Substitutions in a minibinder against a putative pterin-4-alpha-carbinolamine dehydratase

The target is the putative pterin-4-alpha-carbinolamine dehydratase of Bordetella bronchiseptica.

Target sequence: MSTEFPMRIGAEVALPALQGWNAAAGRDAIEKRYRFDNFNAAFGFMARVAMFAEKMDHHPEWRNVYNRVDVTLTTHDAGGVTELDVRMAQFMDEAAGRLGATGLPARADQPRT

Starting binder sequence: SWKDELNAFISFLNTVLNALKKLRDVYKDHPKLFRAISEVIQFVKGALLVMEIVRGRTEGDFQKAKKAIERQLKEMLKELKEKIEKALQ

Here is the predicted structure of the unmutated complex.
């Protein structure tokens, strides 16, 4: 009787393992905003991440506007941040770094609750 | 060194993990407690992953992760103790 499943570790446990990620307001999730030189680099980043997400069967909440990609990671079935989110964040940071991305500061209007 | 402290904390987490596995076996015929203990086991496994990652980071990152893990584990063990006590009433 094995019950191997990802368990919530929470943003507070996860964030020290990551660089440039922040806790989301109002939920147990981690967020990062990437900026690329142009749309092609942003799309290339998203395409690489999409392939990895499909292999992991774990997909980000994200949006793209021109050269920016805003990402939120959480594990819905666990009710919060798990090791899957940490692994995805590591992959995203590596992929973005290879494409010359810079991290954007957290939005000023995202207070913690 | 803080790397020595990190190795000691990993060893501590593994000791806790092994104790939880033995505790879970005690309650193998109690599905709710077995699942509750399994959840703490999975948290500790996730914490061990975080410790391996922060090994390549800074002492400050290690201390933040350690403090957060210790606080959350303490809370989870308290809740588990309460569940066990309730089940034995």
């Amino acid at each position: 009787m094995s019950t191997e499943f990802p368990m919530r570790i929470g943003a507070e446990v996860a964030l020290p393992a990551l660089q440039g990620w922040n806790a989301a307001a109002g939920r147990d999730a981690i967020e990062k905003r990437y900026r690329f030189d142009n749309f092609n680099a942003a799309f290339g980043f998203m395409a690489r991440v999409a392939m990895f997400a499909e292999k992991m069967d774990h997909h980000p909440e994200w949006r793209n506007v021109y050269n920016r990609v805003d990402v939120t990671l959480t594990t819905h079935d666990a009710g919060g941040v798990t090791e899957l989110d940490v692994r995805m964040a590591q992959f995203m940071d590596e992929a973005a770094g290879r494409l010359g991305a810079t991290g954007l500061p957290a939005r000023a209007d995202q207070p913690r609750t | 060194s803080w790397k020595d402290e990190l190795n000691a904390f990993i060893s501590f987490l593994n000791t806790v993990l092994n104790a939880l596995k033995k505790l879970r076996d005690v309650y193998k015929d109690h599905p709710k407690l077995f699942r509750a203990i399994s959840e703490v086991i999975q948290f500790v496994k996730g914490a061990l992953l975080v410790m391996e990652i922060v090994r390549g980071r800074t002492e400050g990152d290690f201390q933040k992760a350690k403090k957060a893990i210790e606080r959350q584990l303490k809370e989870m063990l308290k809740e588990l103790k309460e569940k066990i006590e309730k089940a034995l009433q």

All structures and effects described here come from computation, not from experiment.

The first variant carries p.Gly46Ser in binder helix 2, where glycine only grazes target Ile9. The substitution is expected to enhance affinity and enters the parent sequence, the best design so far. Ser46 hydrogen bonds to target Glu83, so the benefit probably comes from placing a small hydroxyl within reach of a carboxylate.

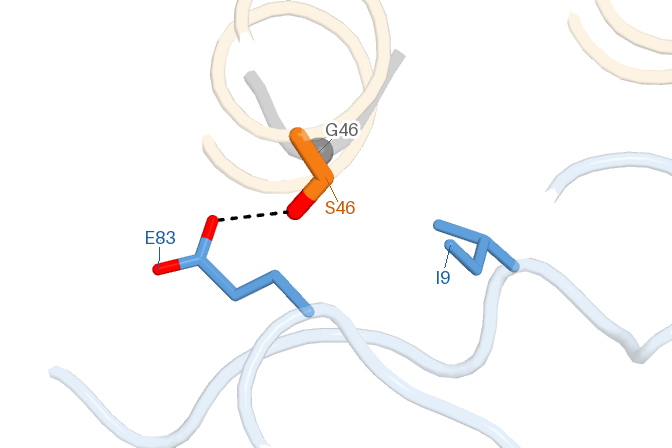
Close-up of p.Gly46Ser, with the old side chain gray, the new one orange, and target Ile9 and Glu83 blue. The close-ups each come from a single predicted structure, whose polar contacts are dashed; the text goes by what most predictions agree on, which may be fewer bonds.

The next variant combines p.Ile10Glu, p.Leu49Phe and p.Arg57Lys. Binder Ile10, in helix 1, has no lasting target contact, and Leu49, in helix 2, rests against target Glu83. Binder Arg57, in a loop, hydrogen bonds to target Gln19 and the backbone of Pro16 and Leu18. The result is a predicted gain, and all three substitutions are carried forward. Phe49 spreads across target Glu83, Val86 and Arg87, Lys57 keeps the backbone bonds but releases target Gln19, and Glu10 stays out of the interface. The ring's broader packing is a plausible cause, though this variant does not isolate it.

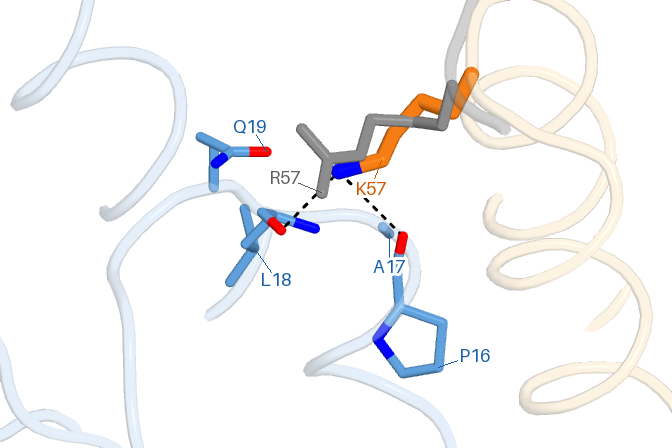
The p.Arg57Lys substitution beside target Pro16, Ala17, Leu18 and Gln19.

Another variant joins p.Lys45Phe, p.Phe49Lys and p.Gln72Arg. Binder Lys45, in helix 2, brushes target Ser2 and Glu83, and Phe49 covers target Glu83, Val86 and Arg87. Binder Gln72, in helix 3, meets target Ile9 and bonds to the Arg8 backbone. The predicted loss is large, and the parent sequence stays. Lys49 forms a salt bridge with target Glu83 but gives up Val86 and Arg87, Arg72 brings its positive charge close to target Arg8, and Phe45 hardly reaches the target. Lost packing and charge repulsion may both contribute.

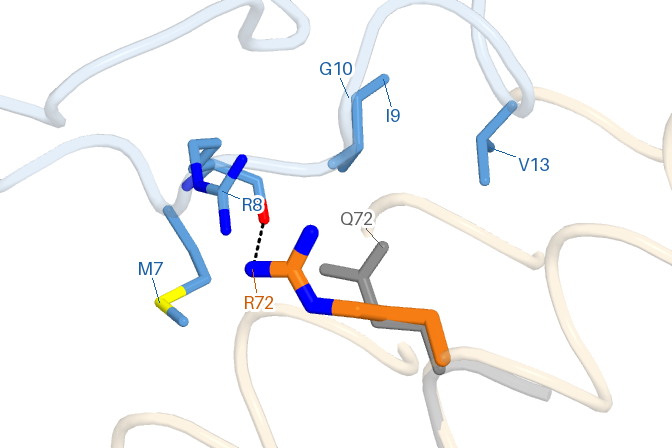
The p.Gln72Arg substitution near target Met7, Arg8, Ile9 and Val13.

The substitutions p.Val54Ile, p.Lys64Leu, p.Ile69Tyr and p.Gln72Met come together. Binder Val54, in helix 2, lies against target Pro16 and Ala17. In helix 3, Lys64 touches target Pro16, Ile69 target Val13, and Gln72 target Arg8 and Ile9. The set is expected to reduce affinity greatly and is dropped. The binder has no reliable placement, so its new contacts cannot be read. Larger side chains at 54 and 69 may crowd a close fit.

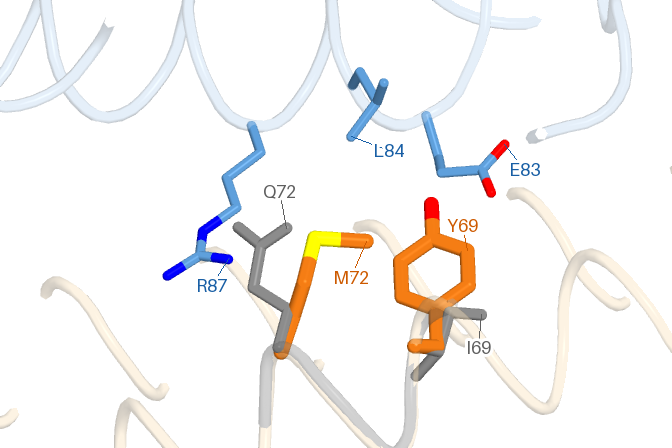
The p.Gln72Met and p.Ile69Tyr substitutions with target Glu83, Leu84 and Arg87, the parent binder superimposed on the variant's pose.

On its own, p.Phe43Tyr adds a hydroxyl to a helix 2 ring that sits on target Ile9. Predicted affinity is about the same, and the substitution is not adopted. Tyr43 still sits on Ile9, which suggests that either ring serves this contact.

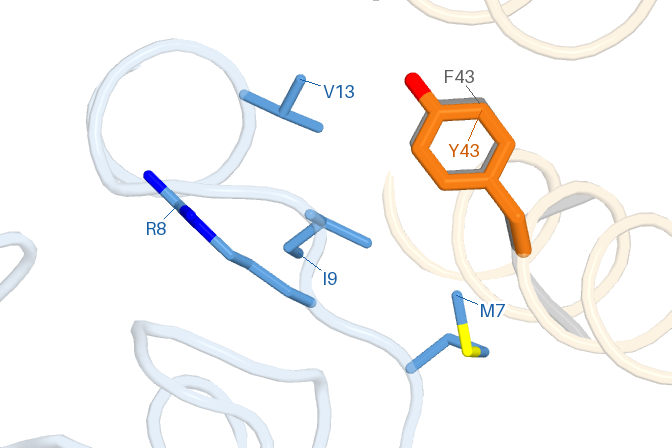
The p.Phe43Tyr substitution with target Met7, Arg8, Ile9 and Val13.

Also in helix 2, p.Glu39Gln neutralizes a residue lying along target Phe5 and Met7. No clear change is predicted, and the parent sequence stands. Gln39 keeps only the Met7 contact, while binder Gln42 gains a hydrogen bond to target Glu4. The charge at 39 seems to matter little beside these nonpolar residues.

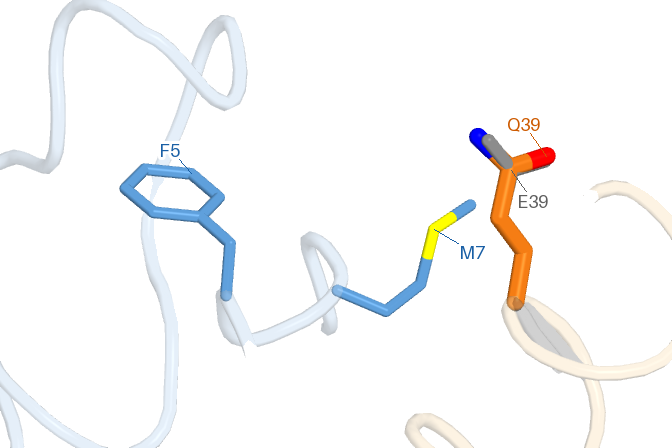
The p.Glu39Gln substitution beside target Phe5 and Met7.

With p.Lys64Val, a short branched side chain replaces the lysine that leans on target Pro16. The variant is predicted to be neutral and is set aside. Val64 also reaches Pro16, so this contact probably depends on hydrocarbon more than on charge.

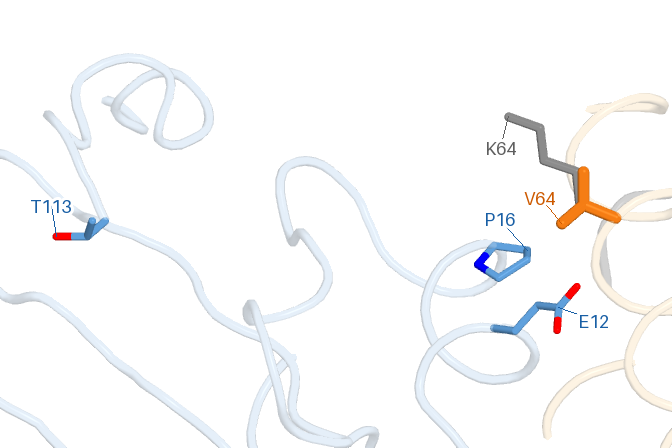
The p.Lys64Val substitution near target Glu12 and Pro16.

The following variant carries p.Ser38Met, p.Asp61Tyr, p.Arg71Asn and p.Gln72Val. Binder Ser38, in helix 2, touches target Phe5. In helix 3, Asp61 meets target Pro16, Arg71 forms a salt bridge with target Glu12, and Gln72 engages target Arg8 and Ile9. Expected affinity hardly moves, and none is kept. The salt bridge and the backbone bond from position 72 vanish, while Tyr61 stays on Pro16. Binder Met38, Phe34 and Arg35 find contacts at the target's N-terminus, which may offset the losses.

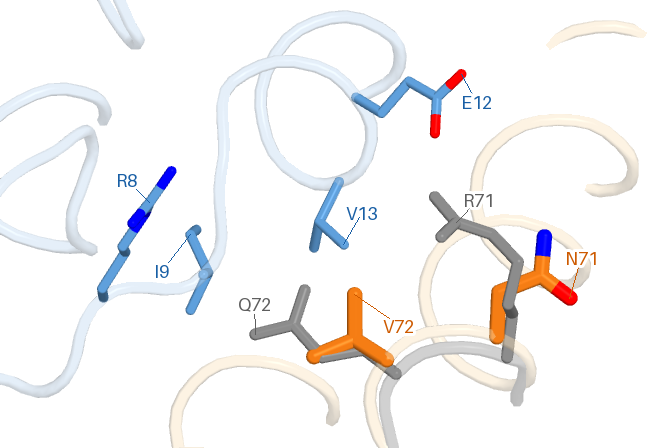
The p.Gln72Val and p.Arg71Asn substitutions with target Arg8, Ile9, Glu12 and Val13.

Next come p.Ile53Gln, p.Val54Ala, p.Ala68Trp and p.Gln72Leu. In binder helix 2, Ile53 contacts target Ala17 and Gln90, and Val54 target Pro16 and Ala17. In helix 3, Ala68 fits against target Glu12 and Val13, and Gln72 against target Arg8 and Ile9. A large predicted loss leaves the parent sequence in place. Gln53 hydrogen bonds to target Gln90, but Ala54 falls out of contact, Trp68 retains only target Glu12, and Leu72 loses the backbone bond. The Arg71 salt bridge also breaks. Too little bulk at 54 and too much at 68 could spoil the fit, though neither is tested alone.

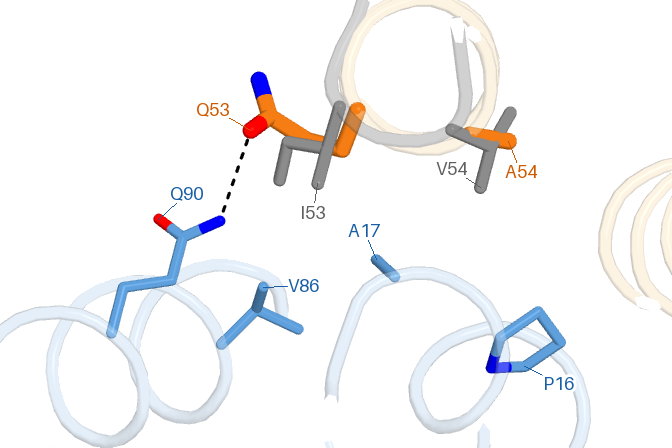
The p.Ile53Gln and p.Val54Ala substitutions with target Pro16, Ala17, Val86 and Gln90.

The single substitution p.Phe49Leu restores the starting residue where the ring spans target Glu83, Val86 and Arg87. It is expected to reduce affinity, so Phe49 remains. Leu49 reaches only Glu83, which supports the idea that covering Val86 and Arg87 contributed to the earlier predicted gain.

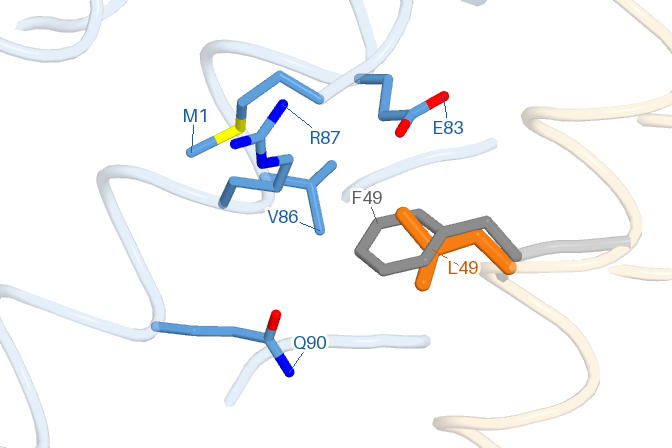
The p.Phe49Leu substitution facing target Glu83, Val86, Arg87 and Gln90.

At the same position, p.Phe49Trp enlarges the ring over target Glu83, Val86 and Arg87. Predicted affinity is level with the parent sequence, which is retained. Trp49 covers the same patch and also reaches target Ser2. Once the patch is covered, extra ring area appears to add little.

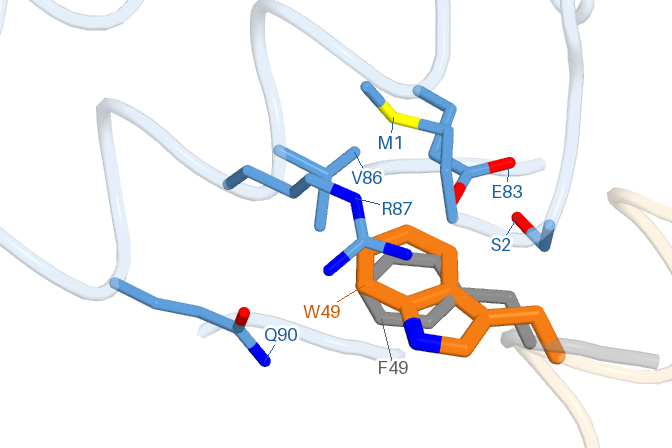
The p.Phe49Trp substitution with target Ser2, Glu83, Val86 and Arg87.

A further variant combines p.Ser46Tyr, p.Phe49Thr, p.Val54Ile and p.Lys64Trp. Binder Ser46 bonds to target Glu83, Phe49 covers the adjoining patch, and Val54 and Lys64 both touch target Pro16. Affinity is expected to fall sharply, and the variant is discarded. Its position on the target is too uncertain to assign contacts. Tyrosine may not fit where serine does, and threonine lacks the ring at 49, but the causes cannot be separated.

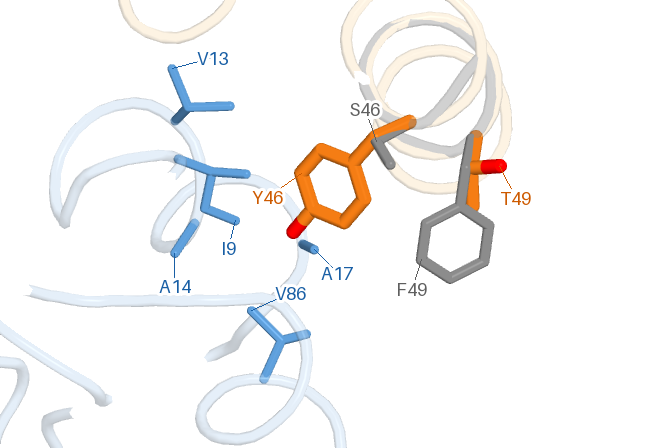
The p.Ser46Tyr and p.Phe49Thr substitutions with target Ile9, Val13, Ala17 and Val86, the parent binder superimposed on the variant's pose.

The set p.Gln42Asn, p.Gly60Ser, p.Glu70Ala and p.Met76Lys follows. Binder Gln42, in helix 2, lies on target Phe5 and Met7. In helix 3, Gly60 and Glu70 have no persistent target contact, and Met76 skims target Met7. The predicted effect is negligible, and the parent sequence is unchanged. Asn42 meets target Thr3 and Phe5 and bonds to the Phe5 backbone, Lys76 grazes target Arg8, and Ser60 and Ala70 remain out of contact. Position 42 seems to trade one set of contacts for a comparable one.

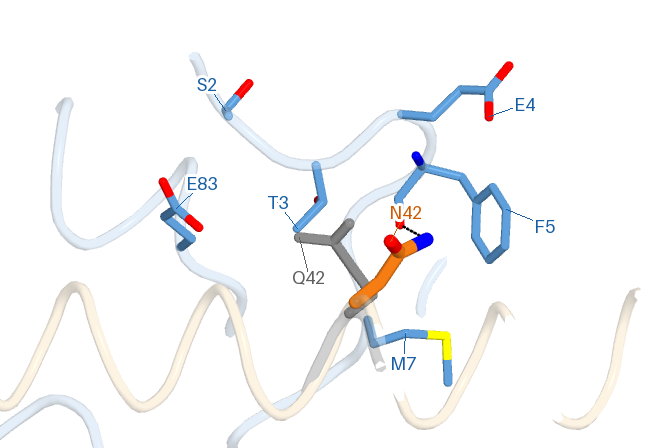
The p.Gln42Asn substitution near target Thr3, Glu4, Phe5 and Met7.

Another variant groups p.Lys32Arg, p.Glu39Gln, p.Phe43Tyr and p.Met76Leu. Binder Lys32, in helix 2, has no regular target partner, Glu39 lies along target Phe5 and Met7, Phe43 sits on target Ile9, and Met76 skims target Met7. There is a slight predicted gain, and all four enter the parent sequence. Tyr43 and Leu76 now both press against target Met7, while Gln39 draws back and Arg32 stays out of contact. Closer packing around Met7 may be responsible. The substitutions at 39 and 43 are each neutral alone, so the effect may need Leu76 or the combination.

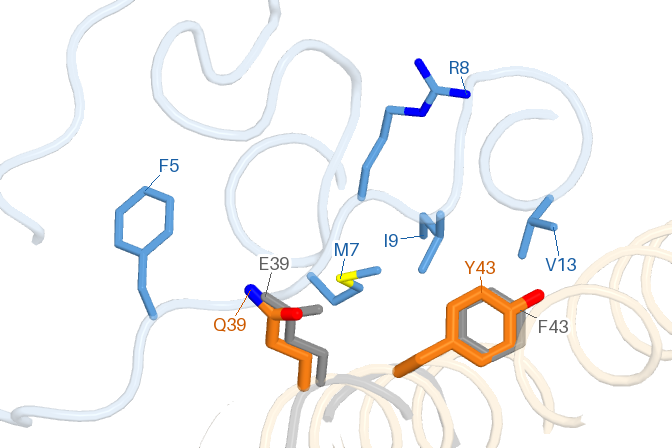
The p.Phe43Tyr and p.Glu39Gln substitutions with target Phe5, Met7, Arg8 and Ile9.

This parent sequence receives p.Gln42Tyr, p.Lys64Val and p.Arg71Pro. Binder Gln42 now touches target Glu4, Lys64 leans on target Pro16, and Arg71 pairs with target Glu12. Expected affinity is essentially unchanged, and the set is not kept. Tyr42 stretches over target Thr3, Phe5, Pro6 and Met7, and Val64 keeps its contact, but the salt bridges from binder positions 71 and 45 to target Glu12 and Glu4 disappear. Added packing may balance the lost charge pairs.

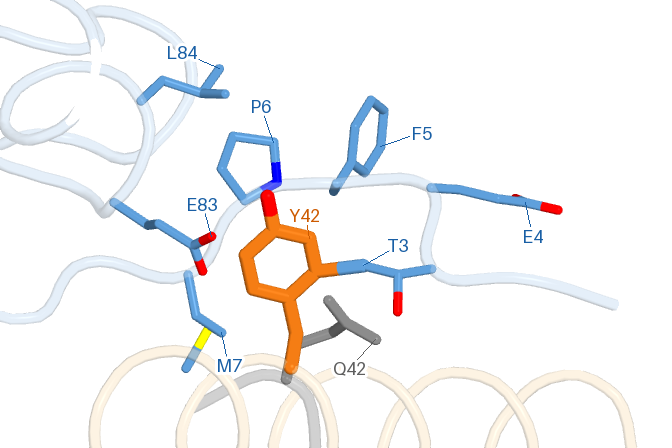
The p.Gln42Tyr substitution alongside target Thr3, Glu4, Phe5, Pro6 and Met7.

The substitutions p.Phe49Tyr, p.Val54Met and p.Asp61Tyr are made together. Binder Phe49 covers target Glu83, Val86 and Arg87, Val54 meets target Pro16 and Ala17, and Asp61 meets target Pro16. The variant is expected to reduce affinity slightly and is dropped. Tyr49 hydrogen bonds to target Gln90 but leaves Val86, and binder Lys57 loses its bond to the target Leu18 backbone. Met54 and Tyr61 keep the former partners. The lost contacts may outweigh the new bond.

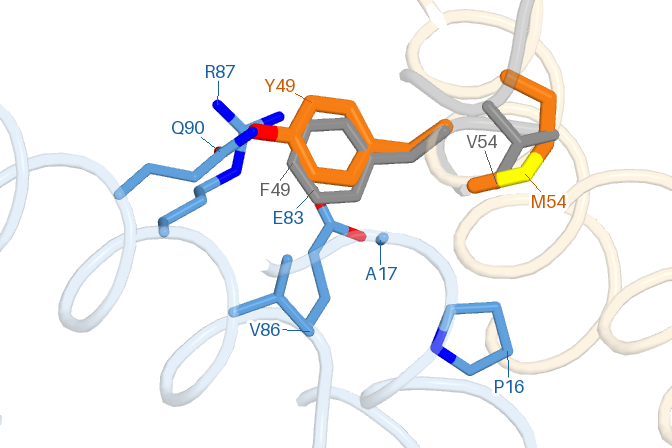
The p.Phe49Tyr and p.Val54Met substitutions with target Pro16, Ala17, Glu83, Val86, Arg87 and Gln90.

The best design overall carries p.Ile10Glu, p.Lys32Arg, p.Glu39Gln, p.Phe43Tyr, p.Gly46Ser, p.Leu49Phe, p.Arg57Lys and p.Met76Leu. It shows a large predicted gain over the start, and its interface is modelled with confidence.

Final binder sequence: SWKDELNAFESFLNTVLNALKKLRDVYKDHPRLFRAISQVIQYVKSALFVMEIVRGKTEGDFQKAKKAIERQLKELLKELKEKIEKALQ

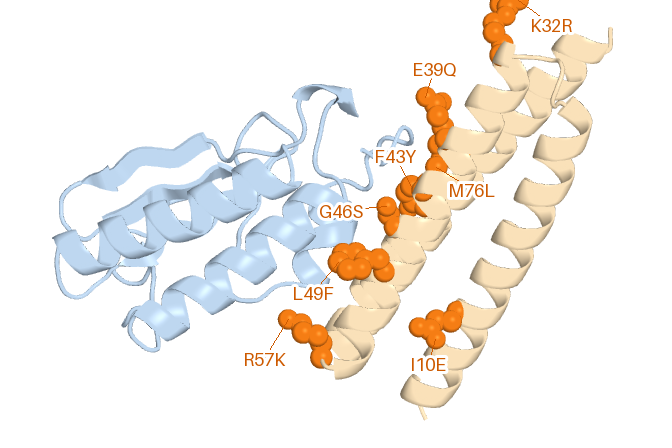
The whole final complex, with the target pale blue, the binder pale orange, and side chains that differ from the start as orange spheres.

The predictions favor an interface built on binder helices 2 and 3. The clearest preferences are a small hydrogen bond donor at 46, facing target Glu83, and phenylalanine or tryptophan at 49, covering target Glu83, Val86 and Arg87. Compact nonpolar residues at binder 50, 53, 54, 65, 68 and 69 fit against target Val13, Pro16 and Ala17. An aromatic ring at 43 and, more tentatively, leucine at 76 suit the patch formed by target Met7 and Ile9. A basic residue at 57 bonds to the target backbone at Pro16 and Leu18, while binder Lys45, Arg71 and Gln72 add polar contacts that seem replaceable when packing is gained elsewhere. Binder positions 39, 42, 61 and 64 appear tolerant.

The predictions disfavor removing the ring at 49. Bulky residues at 46, 68 or 69, changes in size at 54, and a positive charge at 72 beside target Arg8 also merit caution, although that evidence comes only from variants with several substitutions.